# Side-chain replacements at an antibody interface with WhiB

The target is the transcriptional regulator WhiB, one of a family of small iron-sulfur proteins found in actinobacteria.

Target sequence: MENWRDHAMCRDEDPDLFFPIGNTGPALVQTEQAKAICHRCPVQTRCLEWAMDTGQAIGVWGGTSEAERRSLQRRRARAGRTPG

The binder is an antibody Fv, with residues numbered sequentially along each chain.

Starting sequences: VH: EVQLLESGGGLVQPGGSLRLSCAASGFTFSSYDMSWVRQAPGKGLEWVSSIYSKRGRTYYADSVKGRFTISRDNSKNTLYLQMNSLRAEDTAVYYCARDYYNESSTYSAFAVWGQGTTVTVSS VL: QAVLTQPASLSASPGASASLTCTLRSGLNVDLNIIYWYQQKPGSPPQYLLRYFSDSDKQQGSGVPSRFSGSKDASANAGILLISGLQSEDEADYYCMIKDDAPDVFGGGTKLTVL

A model of the two together, with the target as the first chain:
């Protein structure tokens, strides 16, 4: 559990795949390819939790894009302020 | 047409062994992650084991670790489950399942299922 | 504590909607999990229906009618399978699943009766 990275499927891939550059068609395709690998990953949720907790702003983590994580962070902030 | 066909089930005494097979056709078997999922009579689904296509990593449910071994033979398009030290609670229908993904990176878990093979562990 | 909790049964009328819940235990967050859904009819293997992470990250299974859809209720920490326009053929057992640090974990299933 503490070494969840040892079980991550992205270790078997080119690391650059998970850091697409730009918002062009090739970068969008690259993002979807990286997400698909994360969706297969046995530690996908653990990876996403880590990325959220450490504030990873760049790259594909736990099957999520940068924009998706920003949305998740906003929901977390609201839930922490809302009673009951 | 994608097909998965399990075999090798039967009646076995506690402590015994069985080897299940899942014959695959209609797709490039070596490219897909494969899994075993079981269902005890009148009960829900329980994941048992998975074997990944890349590097052949294997994973097991805690309930079967040390007793079951998943393997695959890509030359025969066949997935295996070696079950040792069988217990009454291993009685179930065992399904072979395949993940789905394509070149546009769409993925889903357990998208294709076989018809199942029945294992009964009883004195 | 079960990782995923589904009600054992649910009844609804033809033409109505059914909302099937899959509640994650405390310590897990539905917003961070992909929720997979499966249908199983008596005597048959399960069939994949769909997965849902967010409205921008979801996938309908091949041949699955659009009246099946996924969502989440974050306040209840639950995934939702919505079946609208219920038909008699929708009578089945429904299972949710998540990936939780190897293992994949199924809910106990909900038996949907259409009457």
């Amino acid at each position: 559990m503490e070494n969840w990275r040892d079980h991550a499927m992205c270790r078997d891939e080119d690391p650059d795949l998970f850091f697409p550059i730009g918002n062009t068609g090739p970068a969008l395709v690259q993002t979807e390819q990286a997400k698909a690998i994360c969706h297969r990953c046995p530690v996908q949720t653990r990876c996403l939790e880590w990325a959220m907790d450490t504030g990873q702003a760049i790259g594909v983590w736990g099957g999520t894009s940068e924009a998706e994580r920003r949305s998740l962070q906003r929901r977390r902030a609201r839930a922490g302020r809302t009673p009951g | 047409e994608v097909q998965l066909l399990e075999s090798g089930g039967g009646l076995v005494q506690p402590g015994g062994s069985l080897r299940l097979s899942c014959a695959a056709s209609g797709f490039t078997f070596s490219s897909y992650d494969m899994s075993w999922v079981r269902q005890a009579p009148g009960k829900g689904l329980e994941w048992v084991s998975s074997i990944y296509s890349k590097r052949g990593r294997t994973y097991y449910a805690d309930s079967v670790k040390g007793r079951f071994t998943i393997s695959r033979d890509n030359s025969k398009n066949t997935l295996y489950l070696q079950m040792n030290s069988l217990r009454a609670e291993d009685t179930a229908v065992y399904y072979c399942a395949r993940d789905y993904y394509n070149e546009s990176s769409t993925y889903s878990a357990f998208a294709v299922w076989g018809q199942g093979t029945t294992v009964t562990v009883s004195s | 504590q079960a990782v995923l909790t589904q009600p054992a049964s649910l009844s609804a009328s033809p033409g109505a909607s059914a909302s099937l819940t899959c509640t994650l235990r405390s310590g897990l967050n539905v917003d961070l999990n992909i929720i997979y859904w499966y249908q199983q009819k008596p005597g048959s293997p399960p069939q994949y229906l769909l997965r849902y992470f967010s409205d921008s990250d979801k996938q309908q299974g091949s041949g699955v009618p659009s009246r099946f859809s996924g969502s989440k209720d974050a306040s209840a920490n639950a995934g939702i399978l919505l079946i609208s326009g219920l038909q008699s053929e929708d009578e089945a057992d429904y299972y949710c699943m998540i990936k939780d640090d190897a293992p994949d974990v199924f809910g106990g299933g909900t038996k949907l009766t259409v009457l």

The site centres on target residues H39 to R46, where a short loop containing P42 joins two helices. On one flank lie target H7, M9 and the acidic pair D12 and E13; on another lie target L48, L72 and R75. All structures and effects described here come from computation, and none has been measured in the laboratory. Each trial modifies the current lead, the best design up to that point, and is compared with it.

## Trial 1: heavy-chain Y52N and Y59F

Together, heavy-chain Y52N and Y59F are predicted to be strongly deleterious. In the starting design, these CDR-H2 tyrosines both rest against target P42, and Y52 also packs against target M9 and hydrogen-bonds to the backbone of target R40. The variant cannot be placed reliably on the target. Losing the ring at position 52 is chemically more drastic than losing the hydroxyl at 59, but their effects are not separated.

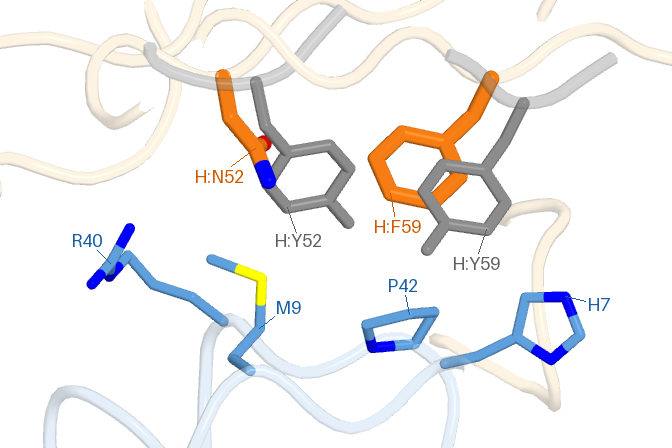
Heavy-chain Y52N and Y59F, with old side chains in gray, new ones in orange, and target H7, M9, R40 and P42 in blue. Dashes in these pictures mark polar contacts in a single prediction; the text follows the consensus of the predictions, so the two can differ.

## Trial 2: light-chain S54K and K99N

Light-chain S54K with K99N is expected to hurt greatly. Beforehand, S54 in CDR-L2 only grazes target E68, while K99 in CDR-L3 hydrogen-bonds through its backbone to target T45. No dependable bound arrangement emerges afterward. The old contacts offer little explanation, since asparagine could in principle make the same backbone bond.

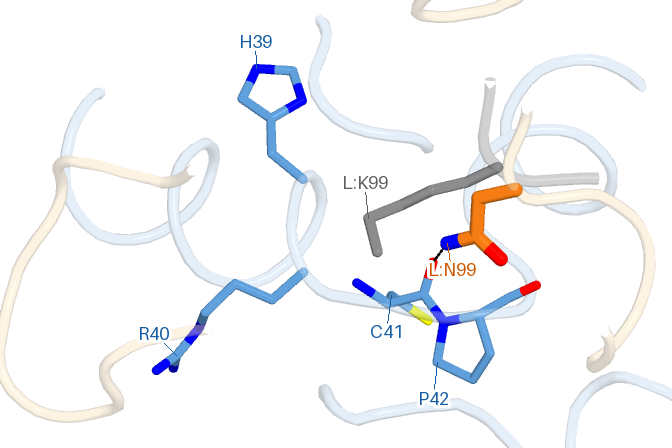
Light-chain K99N beside target H39, R40, C41 and P42.

## Trial 3: heavy-chain D33M and light-chain D101I

The predicted effect of heavy-chain D33M with light-chain D101I is negative. Heavy-chain D33, in CDR-H1, forms a salt bridge with target R40, whereas light-chain D101, in CDR-L3, lies at the fringe of target P42, V43 and R46. The new contacts are uncertain. Methionine cannot supply a countercharge for arginine, which may account for part of the loss.

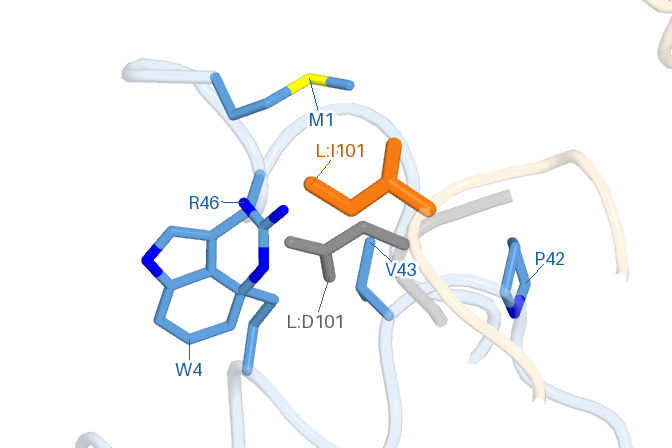
Light-chain D101I with target M1, W4, P42, V43 and R46.

## Trial 4: heavy-chain D33I and light-chain L32H

Heavy-chain D33I and light-chain L32H have a large negative predicted effect. The first again removes the partner of target R40. The second puts a polar ring in CDR-L1, where leucine nestles against target L48, E49 and L72. Either lost charge pairing or poorer hydrophobic packing could be responsible, and the modelled complex is too uncertain to distinguish them.

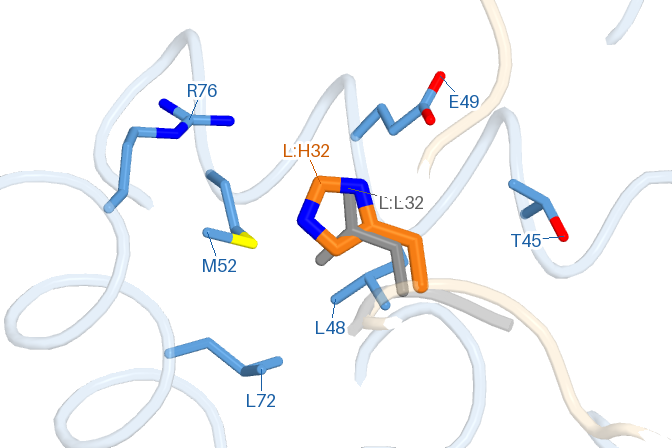
Light-chain L32H among target T45, L48, E49, M52 and L72.

## Trial 5: light-chain D31K

On its own, light-chain D31K is predicted to be highly deleterious. This CDR-L1 aspartate forms a salt bridge with target R75. Although the lysine variant has no trustworthy bound geometry, the likely cause is that an attraction becomes a repulsion. The starting design remains the current lead.

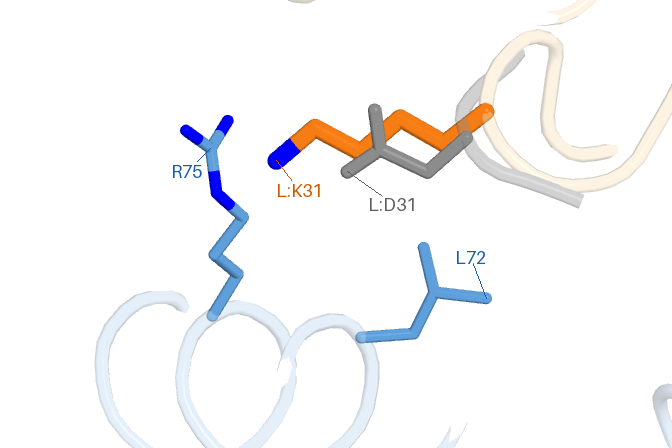
Light-chain D31K near target L72 and R75.

## Trial 6: heavy-chain S105Y and light-chain A102L

Heavy-chain S105Y with light-chain A102L is expected to help. In CDR-H3, the serine scarcely reaches target E32, Q33 and A36, whereas tyrosine lies against E32 and Q33 and hydrogen-bonds to the latter. In CDR-L3, the alanine makes a backbone-to-backbone hydrogen bond with target P42, and leucine brings side-chain packing against target H7 and P42. Both larger residues appear to fill unused space, though neither can be credited alone. The pair is carried forward.

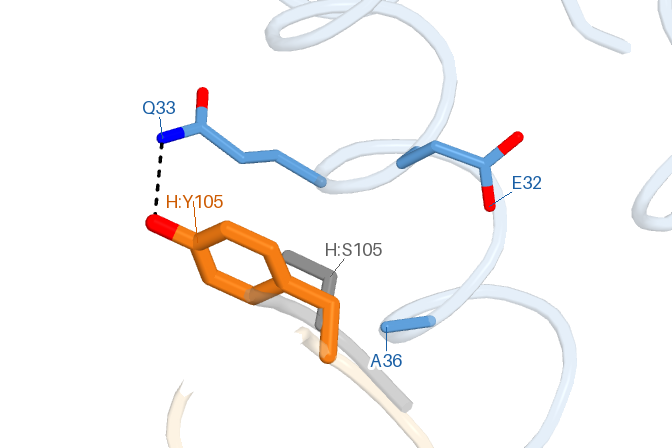
Heavy-chain S105Y alongside target E32, Q33 and A36.

## Trial 7: heavy-chain A109K and light-chain N33Y

The combination of heavy-chain A109K and light-chain N33Y is predicted to be beneficial. Heavy-chain position 109, in CDR-H3, has no persistent target contact with either residue. In CDR-L1, tyrosine exchanges the asparagine's hydrogen bond to target T45 for packing against it.

Other contacts shift too. Light-chain K99 gains hydrogen bonds to target Q44 and the backbone of target H39 and C41. Heavy-chain Y59 loses its packing on target P42, and heavy-chain Y101 and Y105 lose hydrogen bonds to target R40 and Q33, respectively. The benefit may therefore be partly indirect. Both replacements enter the current lead.

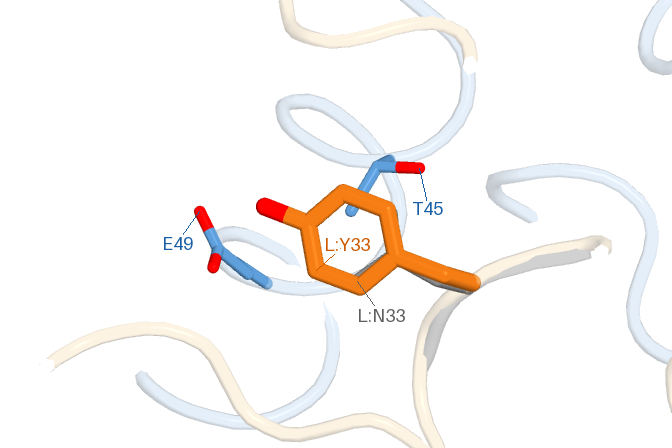
Light-chain N33Y with target T45 and E49.

## Trial 8: light-chain P103T

For light-chain P103T, the predicted effect is positive. Neither residue at this CDR-L3 position makes lasting contact with the target, although light-chain D31 now packs against target L72. Removing proline's backbone constraint might let the loop settle differently, but direct contacts do not explain the result. The threonine is retained.

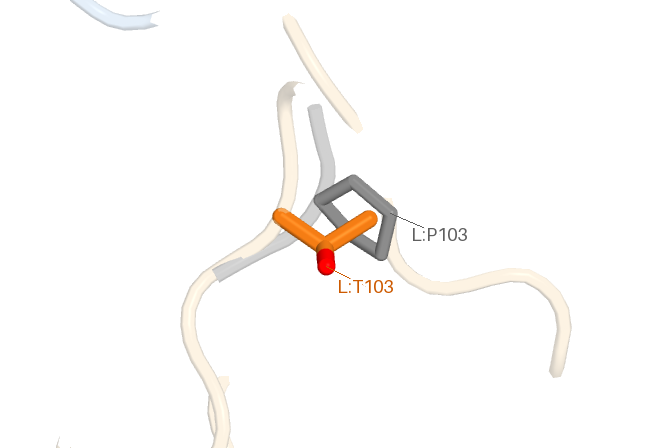
Light-chain P103T, with no target residue near enough to be shown.

## Trial 9: heavy-chain Y59N and light-chain R51S

Pairing heavy-chain Y59N with light-chain R51S is expected to hurt. In the current lead, heavy-chain Y59 hydrogen-bonds to target H7 and lies against H7 and P42, while light-chain R51, a framework residue, just brushes target H39. Neither shorter replacement keeps steady contact.

Target R40 also changes partners, losing heavy-chain D33 and S53 while gaining heavy-chain Y100 and the backbone of heavy-chain S104 and T106. Heavy-chain Y52 loses its packing with target M9. The new contacts apparently do not compensate, and the pair is set aside.

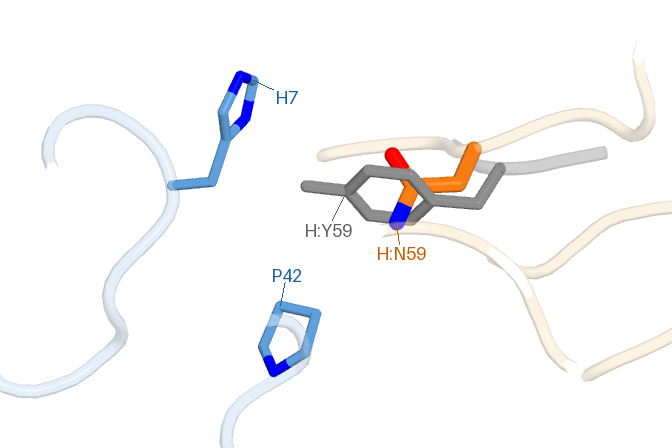
Heavy-chain Y59N beside target H7 and P42.

## Trial 10: heavy-chain Y52V and light-chain I34L

Heavy-chain Y52V with light-chain I34L is predicted to be strongly deleterious. Valine still touches target M9 but no longer reaches P42. In CDR-L1, leucine preserves the isoleucine's packing against target H39 but not Q44. Target R40 loses contact with heavy-chain S53 and Y107, although heavy-chain Y100 engages target H39 and R40. As in trial 1, a large ring seems preferable at heavy-chain position 52, but neither trial isolates it. The current lead stands.

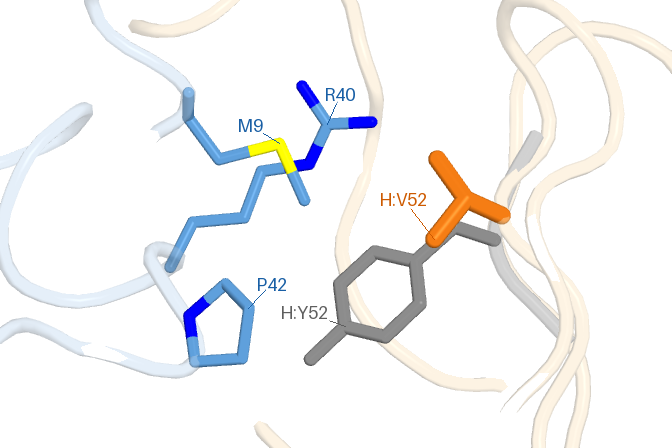
Heavy-chain Y52V with target M9, R40 and P42.

## Trial 11: heavy-chain S31N and light-chain Y33E

Heavy-chain S31N and light-chain Y33E are together predicted to be neutral. The CDR-H1 replacement gives up only a marginal contact with target R40. The light-chain glutamate keeps the tyrosine's packing against target T45 and adds a hydrogen bond, suggesting that an aromatic ring is not essential here. Light-chain D31 loses its packing with target L72, and light-chain L32 its backbone hydrogen bond to target T45, with little net consequence. Neither replacement is kept.

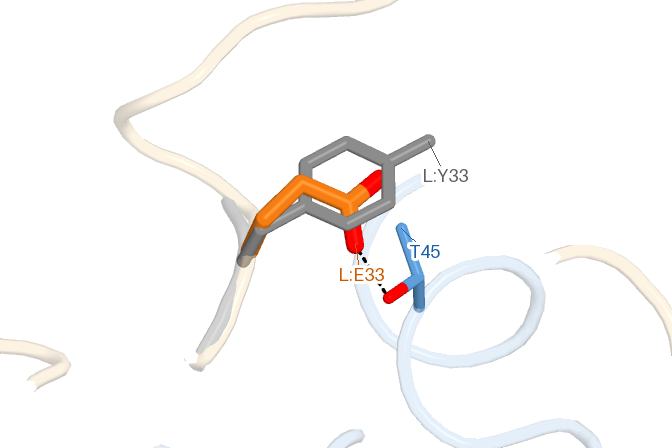
Light-chain Y33E next to target T45.

## Trial 12: heavy-chain Y101F and light-chain Y33N

The predicted effect of heavy-chain Y101F with light-chain Y33N is negative. The CDR-H3 tyrosine packs against target R40, which phenylalanine hardly touches, so the hydroxyl may help position the ring. The light-chain asparagine returns to hydrogen bonding with target T45 in place of packing. The light-chain D31 and L32 contacts lost in trial 11 disappear again, but that trial's neutral outcome argues against blaming them alone. The current lead is unchanged.

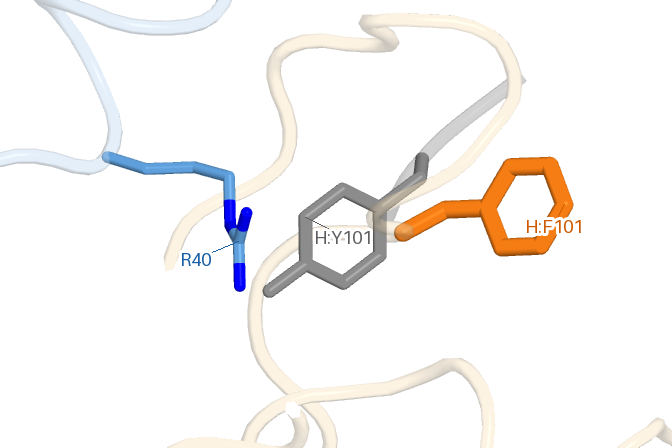
Heavy-chain Y101F beside target R40.

## Trial 13: light-chain D57F

Light-chain D57F is expected to hurt severely. The CDR-L2 aspartate hydrogen-bonds to target H39 while sitting near the like charge of target E68. Phenylalanine removes that potential repulsion and packs against H39, but it cannot form the hydrogen bond. Light-chain L32 also loses its backbone bond to target T45 and its packing with target L72. The polar contact appears to be worth more than the added hydrophobic surface, and the aspartate stays.

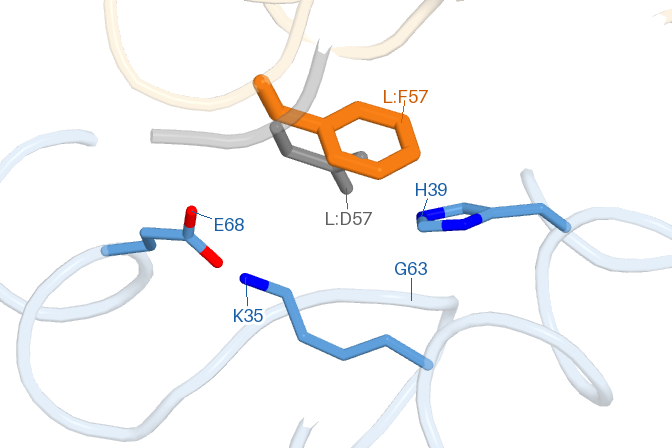
Light-chain D57F among target K35, H39, G63 and E68.

## Trial 14: light-chain Y33N and L102G

Light-chain Y33N combined with L102G is predicted to be deleterious. Glycine retains the backbone hydrogen bond with target P42 but surrenders the leucine's packing against target M1, H7, P42 and V43. Asparagine again trades packing for a hydrogen bond at target T45, with the same neighbouring losses as in trial 12. Heavy-chain Y100 gains contact with target H39 and R40, while heavy-chain Y107 loses its packing with R40. Reduced packing at either replaced position could explain the outcome, and neither replacement is adopted.

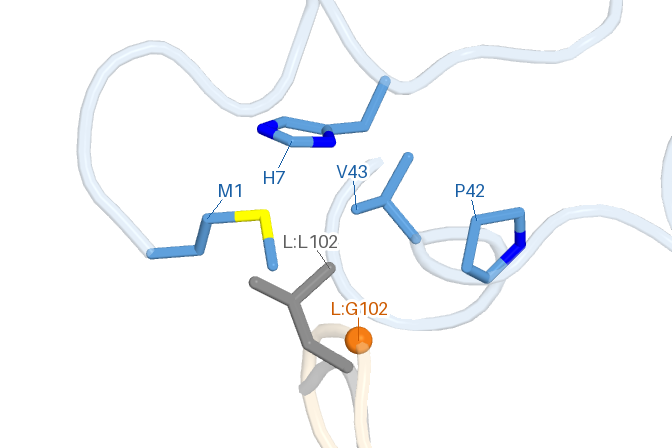
Light-chain L102G with target M1, H7, P42 and V43.

## Trial 15: light-chain K99Q and D101Y

Light-chain K99Q with D101Y is expected to make little difference. Lysine hydrogen-bonds to target Q44 and the backbone of H39 and C41; glutamine bonds to the backbone of target C41 and Q44 and rests against P42. Aspartate touches target M1 and forms a salt bridge with R46; tyrosine instead covers target W4, V43 and R46. Light-chain D31 and L102 lose packing with target L72 and M1, respectively. Gains and losses may roughly cancel, and the current lead is retained.

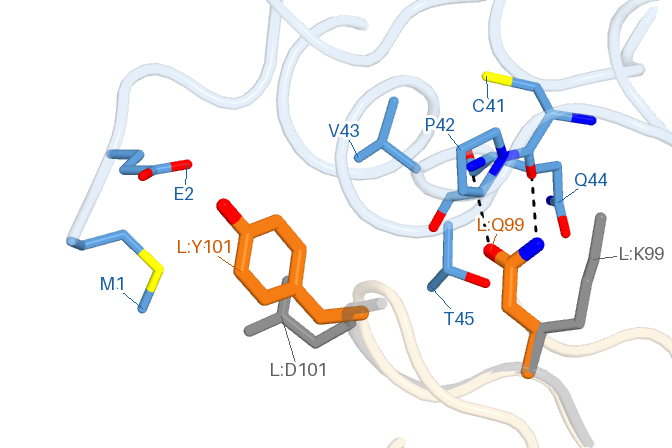
Light-chain K99Q and D101Y with target M1, E2 and C41 through T45.

## The resulting design

The best design overall is that of trial 8, carrying heavy-chain S105Y and A109K and light-chain N33Y, A102L and P103T. Relative to the start, their combined predicted effect is strongly positive, and the interface is modelled with confidence.

Final sequences: VH: EVQLLESGGGLVQPGGSLRLSCAASGFTFSSYDMSWVRQAPGKGLEWVSSIYSKRGRTYYADSVKGRFTISRDNSKNTLYLQMNSLRAEDTAVYYCARDYYNESYTYSKFAVWGQGTTVTVSS VL: QAVLTQPASLSASPGASASLTCTLRSGLNVDLYIIYWYQQKPGSPPQYLLRYFSDSDKQQGSGVPSRFSGSKDASANAGILLISGLQSEDEADYYCMIKDDLTDVFGGGTKLTVL

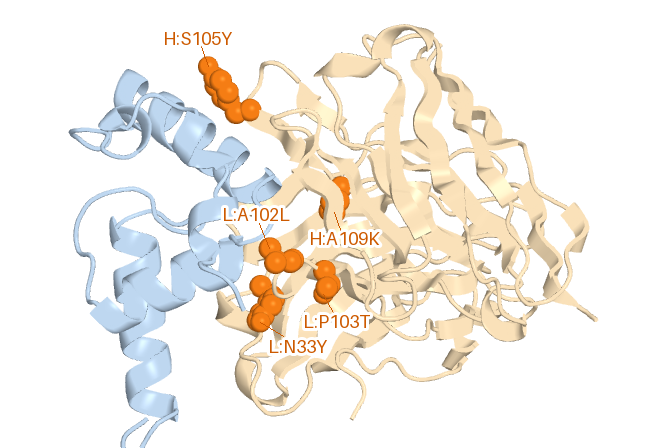
The final complex, with the target in pale blue, the binder in pale orange and side chains that differ from the start as orange spheres.

## What WhiB asks of a binder

The predictions favor substantial side chains around target P42: tyrosines at heavy-chain 52 and 59 and leucine at light-chain 102. Nearby, the favored design places tyrosines at heavy-chain 101 and 107 against target R40, tyrosine at heavy-chain 105 against target E32 and Q33, and leucine at light-chain 32 against target L48 and L72. Light-chain 33 appears to suit a residue that packs against target T45, whether tyrosine or glutamate. These preferences rest on paired replacements or modelled contacts, whereas the predicted advantage of threonine over proline at light-chain 103 is seen in isolation.

Among polar contacts, the predictions most clearly favor aspartate at light-chain 31, facing target R75, and at light-chain 57, facing target H39. Aspartate probably also suits heavy-chain 33, opposite target R40. The changes to avoid, on this computed evidence, are reversing the charge opposite R75, exchanging these aspartates for hydrophobic residues, and shortening the side chains that surround target P42.